The target is a thioredoxin family protein from Sulfuricurvum sp.

Target sequence: MHLLLFGTGCDSCRELAATIEEAIRRCEYTVTFEKTSDLHRMLSYGIQSTPSVVLEGKLLSVGKKLTLEEVMAAFDTANAMKTNHPVLQL

Starting nanobody, numbered sequentially along the chain: QVQLVESGGGLVQPGGSLRLSCVASGFTVDFISSNWFRQAPGKEREFVAGVYYTDDFTYYADSVKGRFTVSRDDAKNTVYLQMNSLKPEDTGVYYCKRLAKENFQSLWGQGTQVTVSS

This is the structural model for those sequences.
């Protein structure tokens, strides 16, 4: 699965990146973690604040940190729903 | 040892209703998510419905949205799947998968058969 983190320069962004890295280490899934500050890509998702997370092409969060539990649950849900088109929002 | 036990499956006519239960027994264990899957004969297992415990968010496959409802009773360590307006294509073995909070271990039930036939 593919996780995209928008935001690289703020304290909350670095904290969320560390939380995501811990979740990837603990989960049963292979997760590709991409970090970016690309404004064009942010606007394509309708994102106007950071940190923001897109998981499997779906907007997971905007402008907030996620806890380890929230990220782990999101991974489990995204793996479960990979053939379906549910809305993933926390 | 924590075990998941599914129940509530059976034979029902099209348009009928069933309520599935998934009970966690053994140690007291907190969960962070619970998901229902199903598998029809000759098909791959597919996601049906789930719940994320922090905000009590529920999510559904498009094929069941509006007909199925997932819920939970934390005092009983149980998650439910209420299935209404059942169709023949809902036939299959229904599995419960739950993610434990402490160690992030996935637990699976053995499944319960649901058959929708006239």
């Amino acid at each position: 699965m593919h996780l995209l983190l928008f935001g690289t320069g703020c304290d909350s962004c670095r904290e969320l990146a560390a939380t995501i890295e811990e979740a990837i280490r603990r989960c049963e899934y292979t997760v590709t973690f991409e970090k970016t500050s690309d404004l064009h890509r942010m606007l394509s998702y309708g994102i106007q604040s950071t940190p923001s997370v897109v998981l499997e092409g779906k907007l997971l969060s905007v402008g907030k940190k996620l806890t380890l539990e929230e990220v782990m649950a999101a991974f489990d849900t995204a793996n479960a729903m990979k053939t379906n088109h549910p809305v993933l929002q926390l | 040892q924590v075990q998941l036990v599914e129940s509530g499956g059976g034979l029902v006519q099209p348009g009928g209703s069933l309520r599935l239960s998934c009970v966690a027994s053994g140690f007291t264990v907190d969960f962070i998510s619970s998901n229902w899957f199903r598998q029809a004969p000759g098909k791959e297992r597919e996601f049906v419905a789930g719940v994320y415990y922090t905000d009590d968010f529920t999510y559904y496959a498009d094929s069941v949205k509006g007909r199925f409802t997932v819920s939970r009773d934390d005092a009983k360590n149980t998650v439910y799947l209420q299935m209404n307006s059942l169709k023949p294509e809902d036939t299959g073995v229904y599995y419960c998968k739950r993610l434990a909070k402490e160690n992030f271990q996935s637990l699976w039930g053995q499944g319960t058969q649901v058959t929708v036939s006239s």

All structures and outcomes here are computed predictions, not measurements.

## Candidate 1: positions 52, 59 and 99

The nanobody gets isoleucine in place of Tyr52 and histidine in place of Tyr59 in CDR2, plus asparagine in place of Leu99 in CDR3. The start docks too uncertainly to assign contacts. With these swaps, the predicted result is weaker binding. Docking remains uncertain, so no contact explains it.

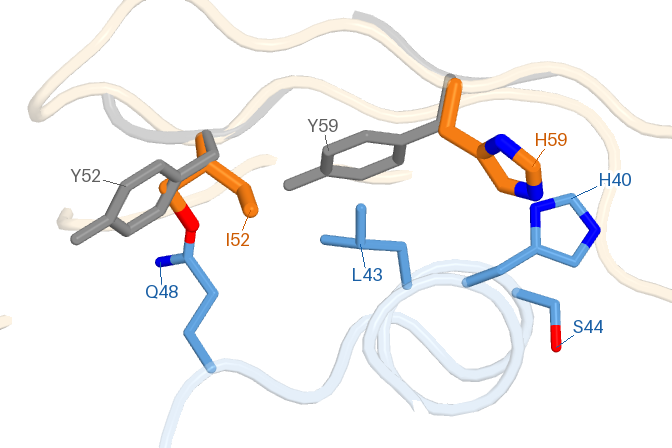
Ile52 and His59 near target His40, Leu43, Ser44 and Gln48, old binder overlaid, with old side chains gray, new ones orange and target residues blue. Each close-up shows one of several predicted models, with close polar atoms joined by dashes; some don't hold up in repeat predictions, and the text doesn't count them.

## Candidate 2: position 106

Next comes arginine in place of CDR3's Ser106, which has no reliable contacts yet. My guess from the model is that this weakens binding. Again there is no dependable pose to interpret.

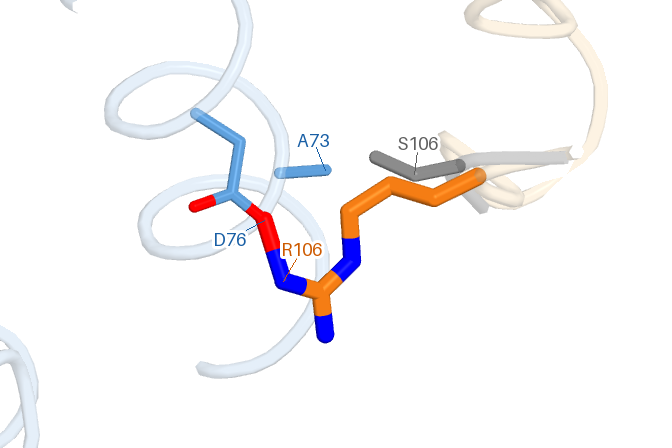
Arg106 near target Ala73 and Asp76, old binder overlaid.

## Candidate 3: position 52

Here it is isoleucine in place of Tyr52 alone, on the same uncertainly docked start. Predicted binding improves, making this the working design. A credible pose appears, with Ile52 against target Ala73 and Thr77. A compact hydrophobic group probably suits this helical surface better than a bulky phenol. Candidate 1's loss therefore seems to involve its other swaps.

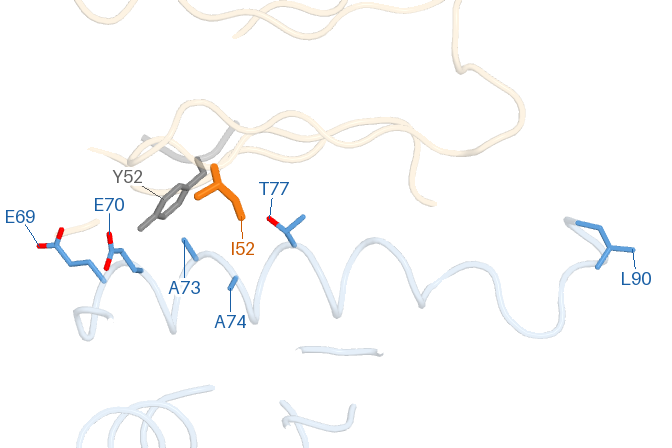
Ile52 with target Glu69, Glu70, Ala73 and Thr77.

## Candidate 4: positions 33 and 99

This tries glycine in place of Ser33, a CDR1 residue hydrogen-bonded to target Asp76, and valine in place of Leu99, which rests on target Met72 and Asp76. Were the binder to take both, it would be expected to bind far more weakly. The pose becomes unreliable. Glycine lacks the hydroxyl and valine has less reach, so either could be responsible.

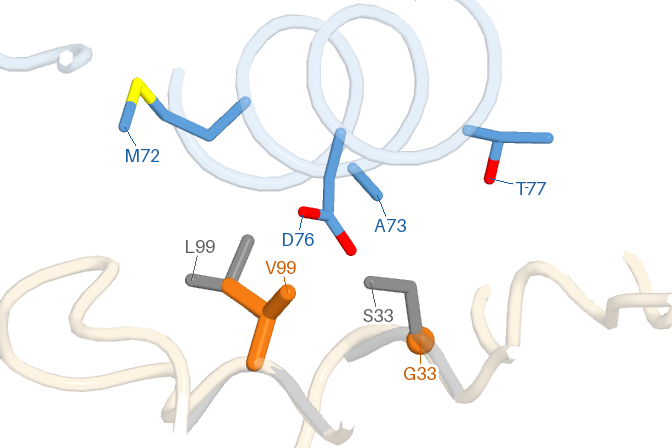
Gly33 and Val99 overlaid on the earlier pose, near target Met72, Ala73 and Asp76.

## Candidate 5: positions 35 and 97

The swaps are aspartate in place of Asn35 (CDR1) and glutamate in place of Lys97 (CDR3). Asn35 hydrogen-bonds to target Asp76, while Lys97 forms a salt bridge with it and hydrogen-bonds to target Tyr29. I expect these to weaken binding greatly. No convincing pose survives, plausibly because the new carboxylates repel Asp76.

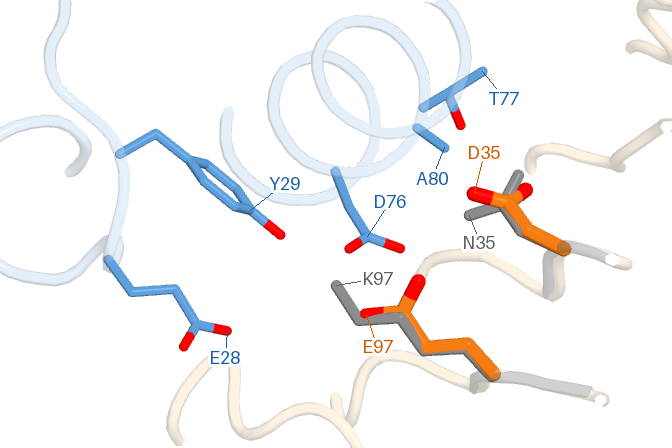
Asp35 and Glu97 overlaid on the earlier pose, near target Glu28, Tyr29 and Asp76.

## Candidate 6: positions 54, 56 and 104

CDR2 gets phenylalanine in place of Thr54, which grazes target Glu70, and serine in place of Asp56, which has no lasting contact. CDR3 gets tyrosine in place of Phe104, which lies against target Arg26, Leu68, Glu69 and Met72. Modelled binding improves, and the working design takes all three.

Phe54 covers target Glu69, Glu70, Ala73 and Leu90, Tyr104 keeps the same partners, and Ser56 stays free. The pose shifts, costing framework Phe47 its backbone hydrogen bonds to target Thr83 and Asn84, and Leu99 its contact with target Asp76. The surface buried by Phe54 is a plausible reason for the gain, though that swap is not isolated.

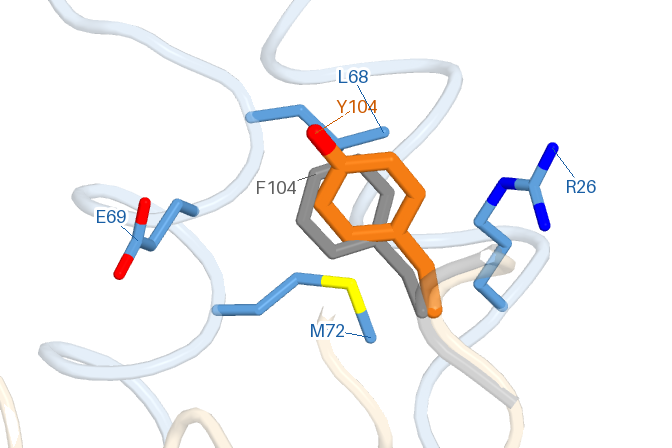
Tyr104 with target Arg26, Leu68, Glu69 and Met72, old binder overlaid.

## Candidate 7: positions 33 and 57

Now take threonine in place of Ser33, the hydrogen-bond partner of target Asp76, and tyrosine in place of CDR2's Phe57, which leans on target Thr77. Together they would give a predicted gain in binding, and both join the working design.

Thr33 keeps the hydrogen bond and also nestles against target Ala73 and Asp76. Tyr57 rests on target Val87 and hydrogen-bonds to its backbone. Binder Tyr59 picks up target Met81, while Ile52 slips off target Ala73 and Thr77. The added methyl or the added hydroxyl could be helping.

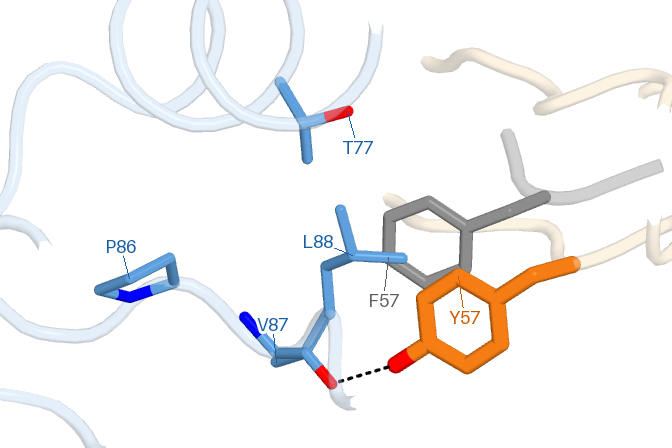
Tyr57 with target Thr77, Pro86, Val87 and Leu88.

## Candidate 8: positions 35 and 104

This puts alanine in place of Asn35, which hydrogen-bonds to target Asp76, and arginine in place of Tyr104, which sits on target Arg26, Leu68 and Met72. My prediction is that binding weakens sharply. Docking turns uncertain. Alanine cannot make the side-chain hydrogen bond, and arginine may be repelled by target Arg26.

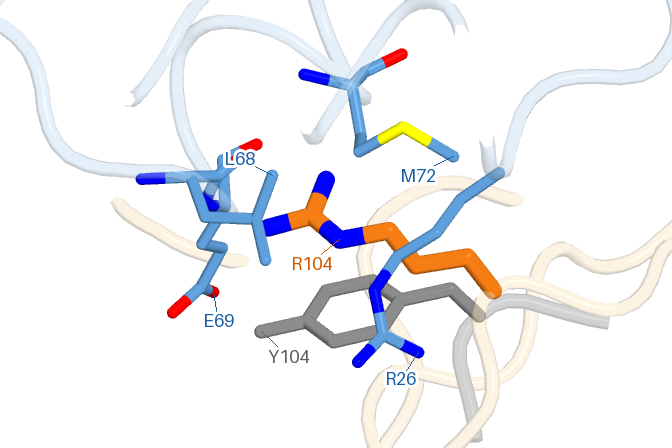
Arg104 overlaid on the earlier pose, near target Arg26, Leu68, Glu69 and Met72.

## Candidate 9: positions 30 and 55

Consider serine in place of Asp30, a CDR1 residue without a stable partner, and asparagine in place of CDR2's Asp55, which brushes target Leu88. Computed binding improves, and this becomes the working design. Neither new residue holds a contact, and Tyr57 stops resting on target Val87, so contacts don't explain the gain. Shedding negative charge near an acidic surface might.

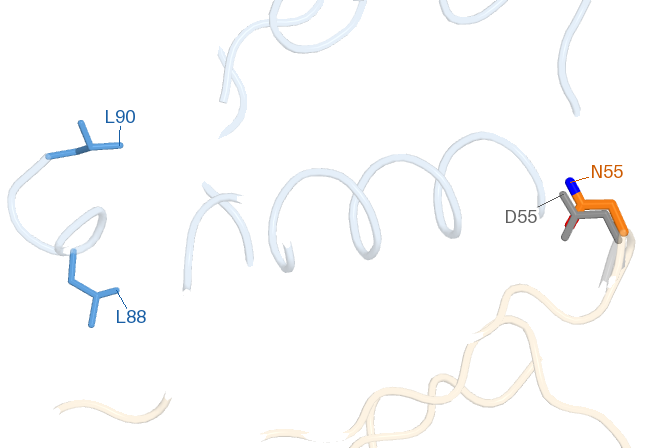
Asn55 with target Leu88 and Leu90.

## Candidate 10: positions 103 and 105

CDR3 receives threonine in place of Asn103, which skims target Arg26, and arginine in place of Gln105, which has no regular partner. Were the binder to adopt these, predicted binding would hardly change, so neither is kept. Thr103 also just skims target Arg26, and Arg105 stays free, suggesting both are peripheral.

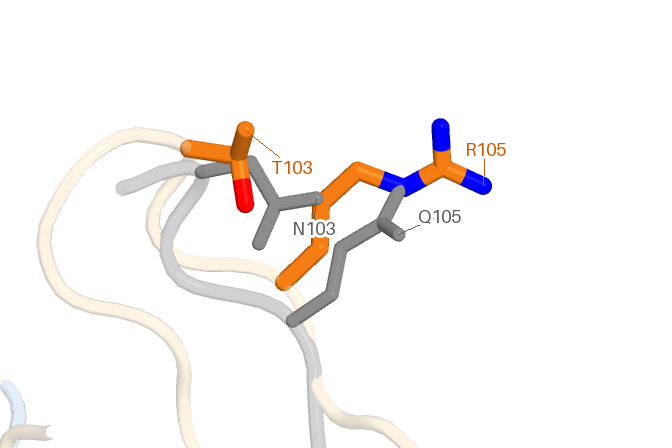
Thr103 and Arg105, with no target residue close enough to draw.

## Candidate 11: position 103

This isolates threonine in place of Asn103, at the fringe of target Arg26. I expect it to leave binding about the same, and the working design stands. The contact stays marginal, so candidate 10 probably hides no cancelling effects.

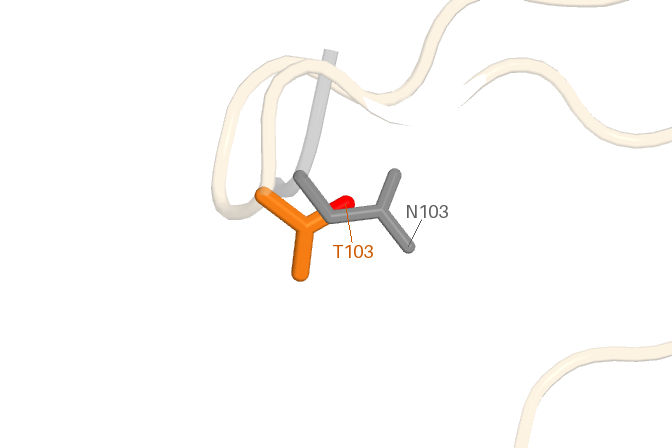
Thr103, with no target residue near enough to show.

## Candidate 12: positions 54, 104 and 106

Here we have leucine in place of Phe54, aspartate in place of Tyr104 and threonine in place of Ser106. Phe54 covers target Glu69, Glu70 and Ala73, Tyr104 meets target Arg26, Leu68 and Met72, and Ser106 hydrogen-bonds to target Glu28. Predicted binding worsens greatly, with no trustworthy pose. Lost aromatic packing is a likely cause, but the effects cannot be separated.

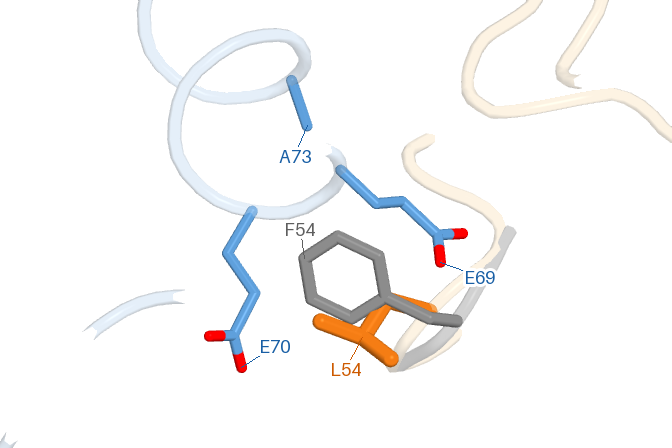
Leu54 overlaid on the earlier pose, near target Glu69, Glu70 and Ala73.

## Candidate 13: positions 54 and 97

This uses histidine in place of Phe54, which lies over target Glu69, Glu70 and Ala73, and phenylalanine in place of Lys97, now salt-bridged to target Glu28 and hydrogen-bonded to target Tyr29. The modelled result would be a large loss of binding. The pose is no longer dependable. Phenylalanine cannot replace lysine's polar bonds, and the smaller, more polar histidine may pack less well.

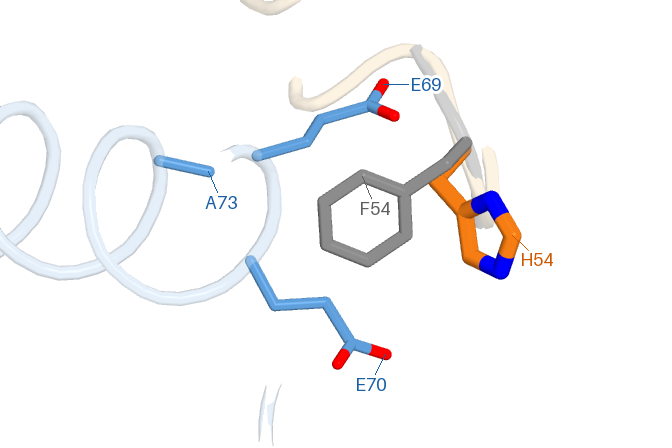
His54 overlaid on the earlier pose, near target Glu69, Glu70 and Ala73.

## Candidate 14: position 99

The only swap is glutamate in place of Leu99, which presses on target Met72. My guess from the model is that binding weakens drastically. Glu99 lands close to target Asp76, apparently trading a hydrophobic contact for charge repulsion.

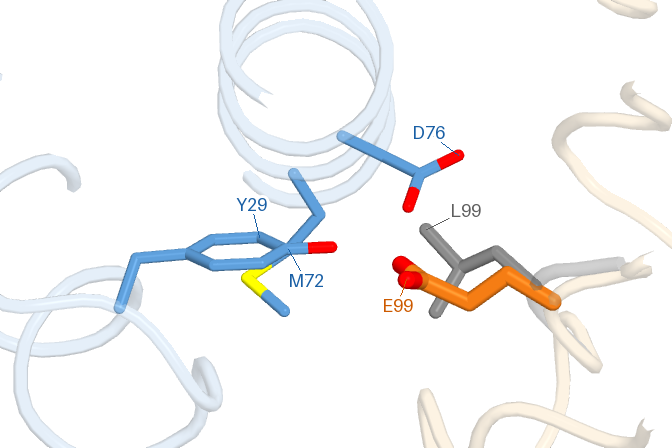
Glu99 with target Tyr29, Met72 and Asp76.

## Candidate 15: position 52

Here it is leucine in place of Ile52, which in the working design again touches target Ala73. Predicted binding worsens. Leu52 meets target Leu88 instead, and Phe54 loses target Glu69 and Ala73. Binder Asn35 and Lys97 regain their bonds to target Asp76, and Phe37 reaches target Ala80, evidently without compensating. Isoleucine's branching may help seat CDR2 on the helix.

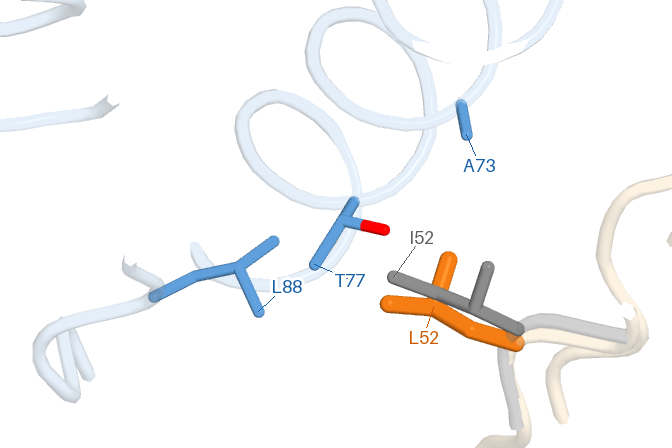
Leu52 with target Ala73, Thr77 and Leu88.

## Candidate 16: positions 30 and 54

This has aspartate in place of the contact-free Ser30 and arginine in place of Phe54, the ring over target Glu69, Glu70 and Ala73. The expected result would be weaker binding. Arg54 rests on and salt-bridges target Glu70 and hydrogen-bonds to the backbone of target Leu90, while Tyr57 gains target Gln89. Position 54 loses Glu69 and Ala73, though, so broad packing may matter more than a salt bridge. Asp30 stays free, but its charge could contribute.

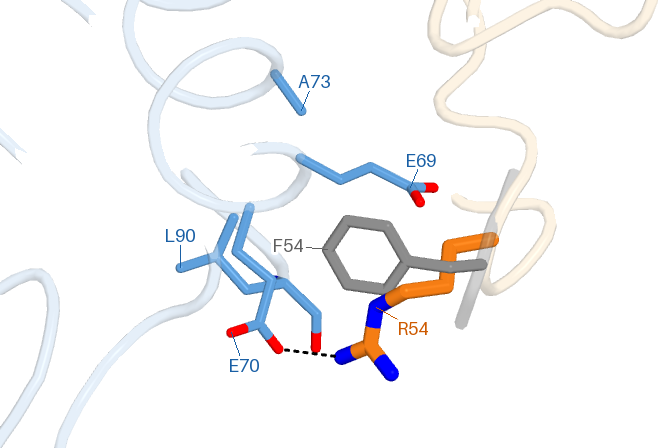
Arg54 with target Glu69, Glu70, Ala73 and Leu90.

## Candidate 17: positions 54 and 55

CDR2 gets leucine in place of Phe54, with its hold on target Glu69, Glu70 and Ala73, and aspartate in place of the unengaged Asn55. I predict that this weakens binding. Leu54 retains only Glu70, Asp55 grazes target Val87, and Tyr57 picks up target His85. Reduced coverage, restored negative charge or both could explain it.

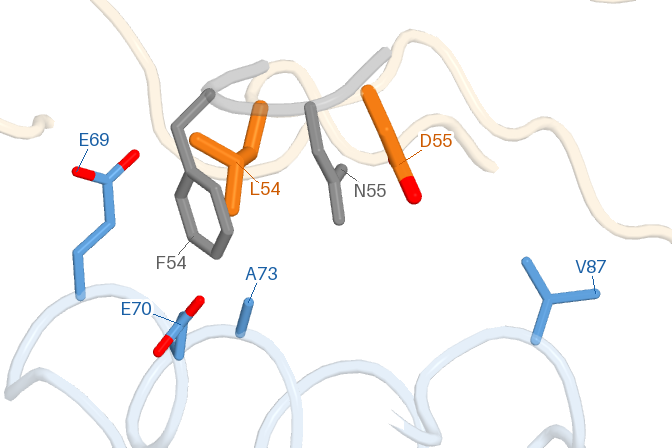
Leu54 and Asp55 with target Glu69, Glu70, Ala73 and Val87.

## What this target wants

Candidate 9 is the best overall, with a confidently modelled interface and far better predicted binding than the start. It carries Ser30, Thr33, Ile52, Phe54, Asn55, Ser56, Tyr57 and Tyr104.

Final sequence: QVQLVESGGGLVQPGGSLRLSCVASGFTVSFITSNWFRQAPGKEREFVAGVIYFNSYTYYADSVKGRFTVSRDDAKNTVYLQMNSLKPEDTGVYYCKRLAKENYQSLWGQGTQVTVSS

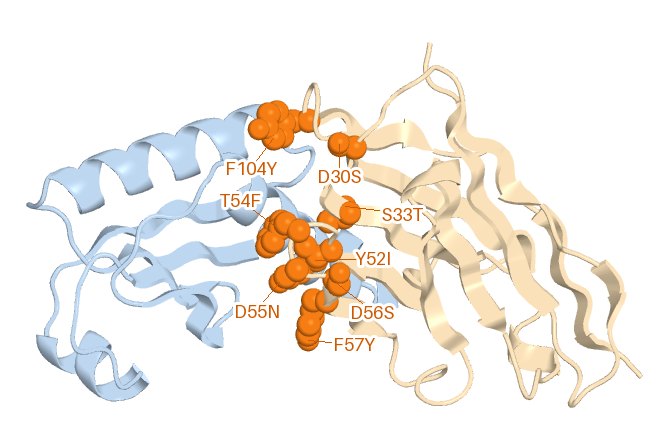
The final complex, target pale blue and binder pale orange, with changed side chains as orange spheres.

The predictions favor hydrophobic coverage of the target's helical face from Leu68 to Ala80. That means isoleucine at binder position 52 against target Ala73, leucine at 99 against target Met72, and aromatic rings at 54 and 104, although those two are only varied alongside other swaps. Binder Ile32 adds packing on target Glu69 and Ala73, Tyr59 on target Thr77, and Phe47 on target Ala80.

They also favor polar partners for the target's acids: binder Thr33 for Asp76, Lys97 and Ser106 for Glu28, and Lys101 for Glu69, with Lys97 also bonding to target Tyr29. Binder positions 103 and 105 look tolerant. The models argue against acidic residues near target Asp76, charge at binder position 104, and giving up the phenylalanine at 54, even for a salt bridge.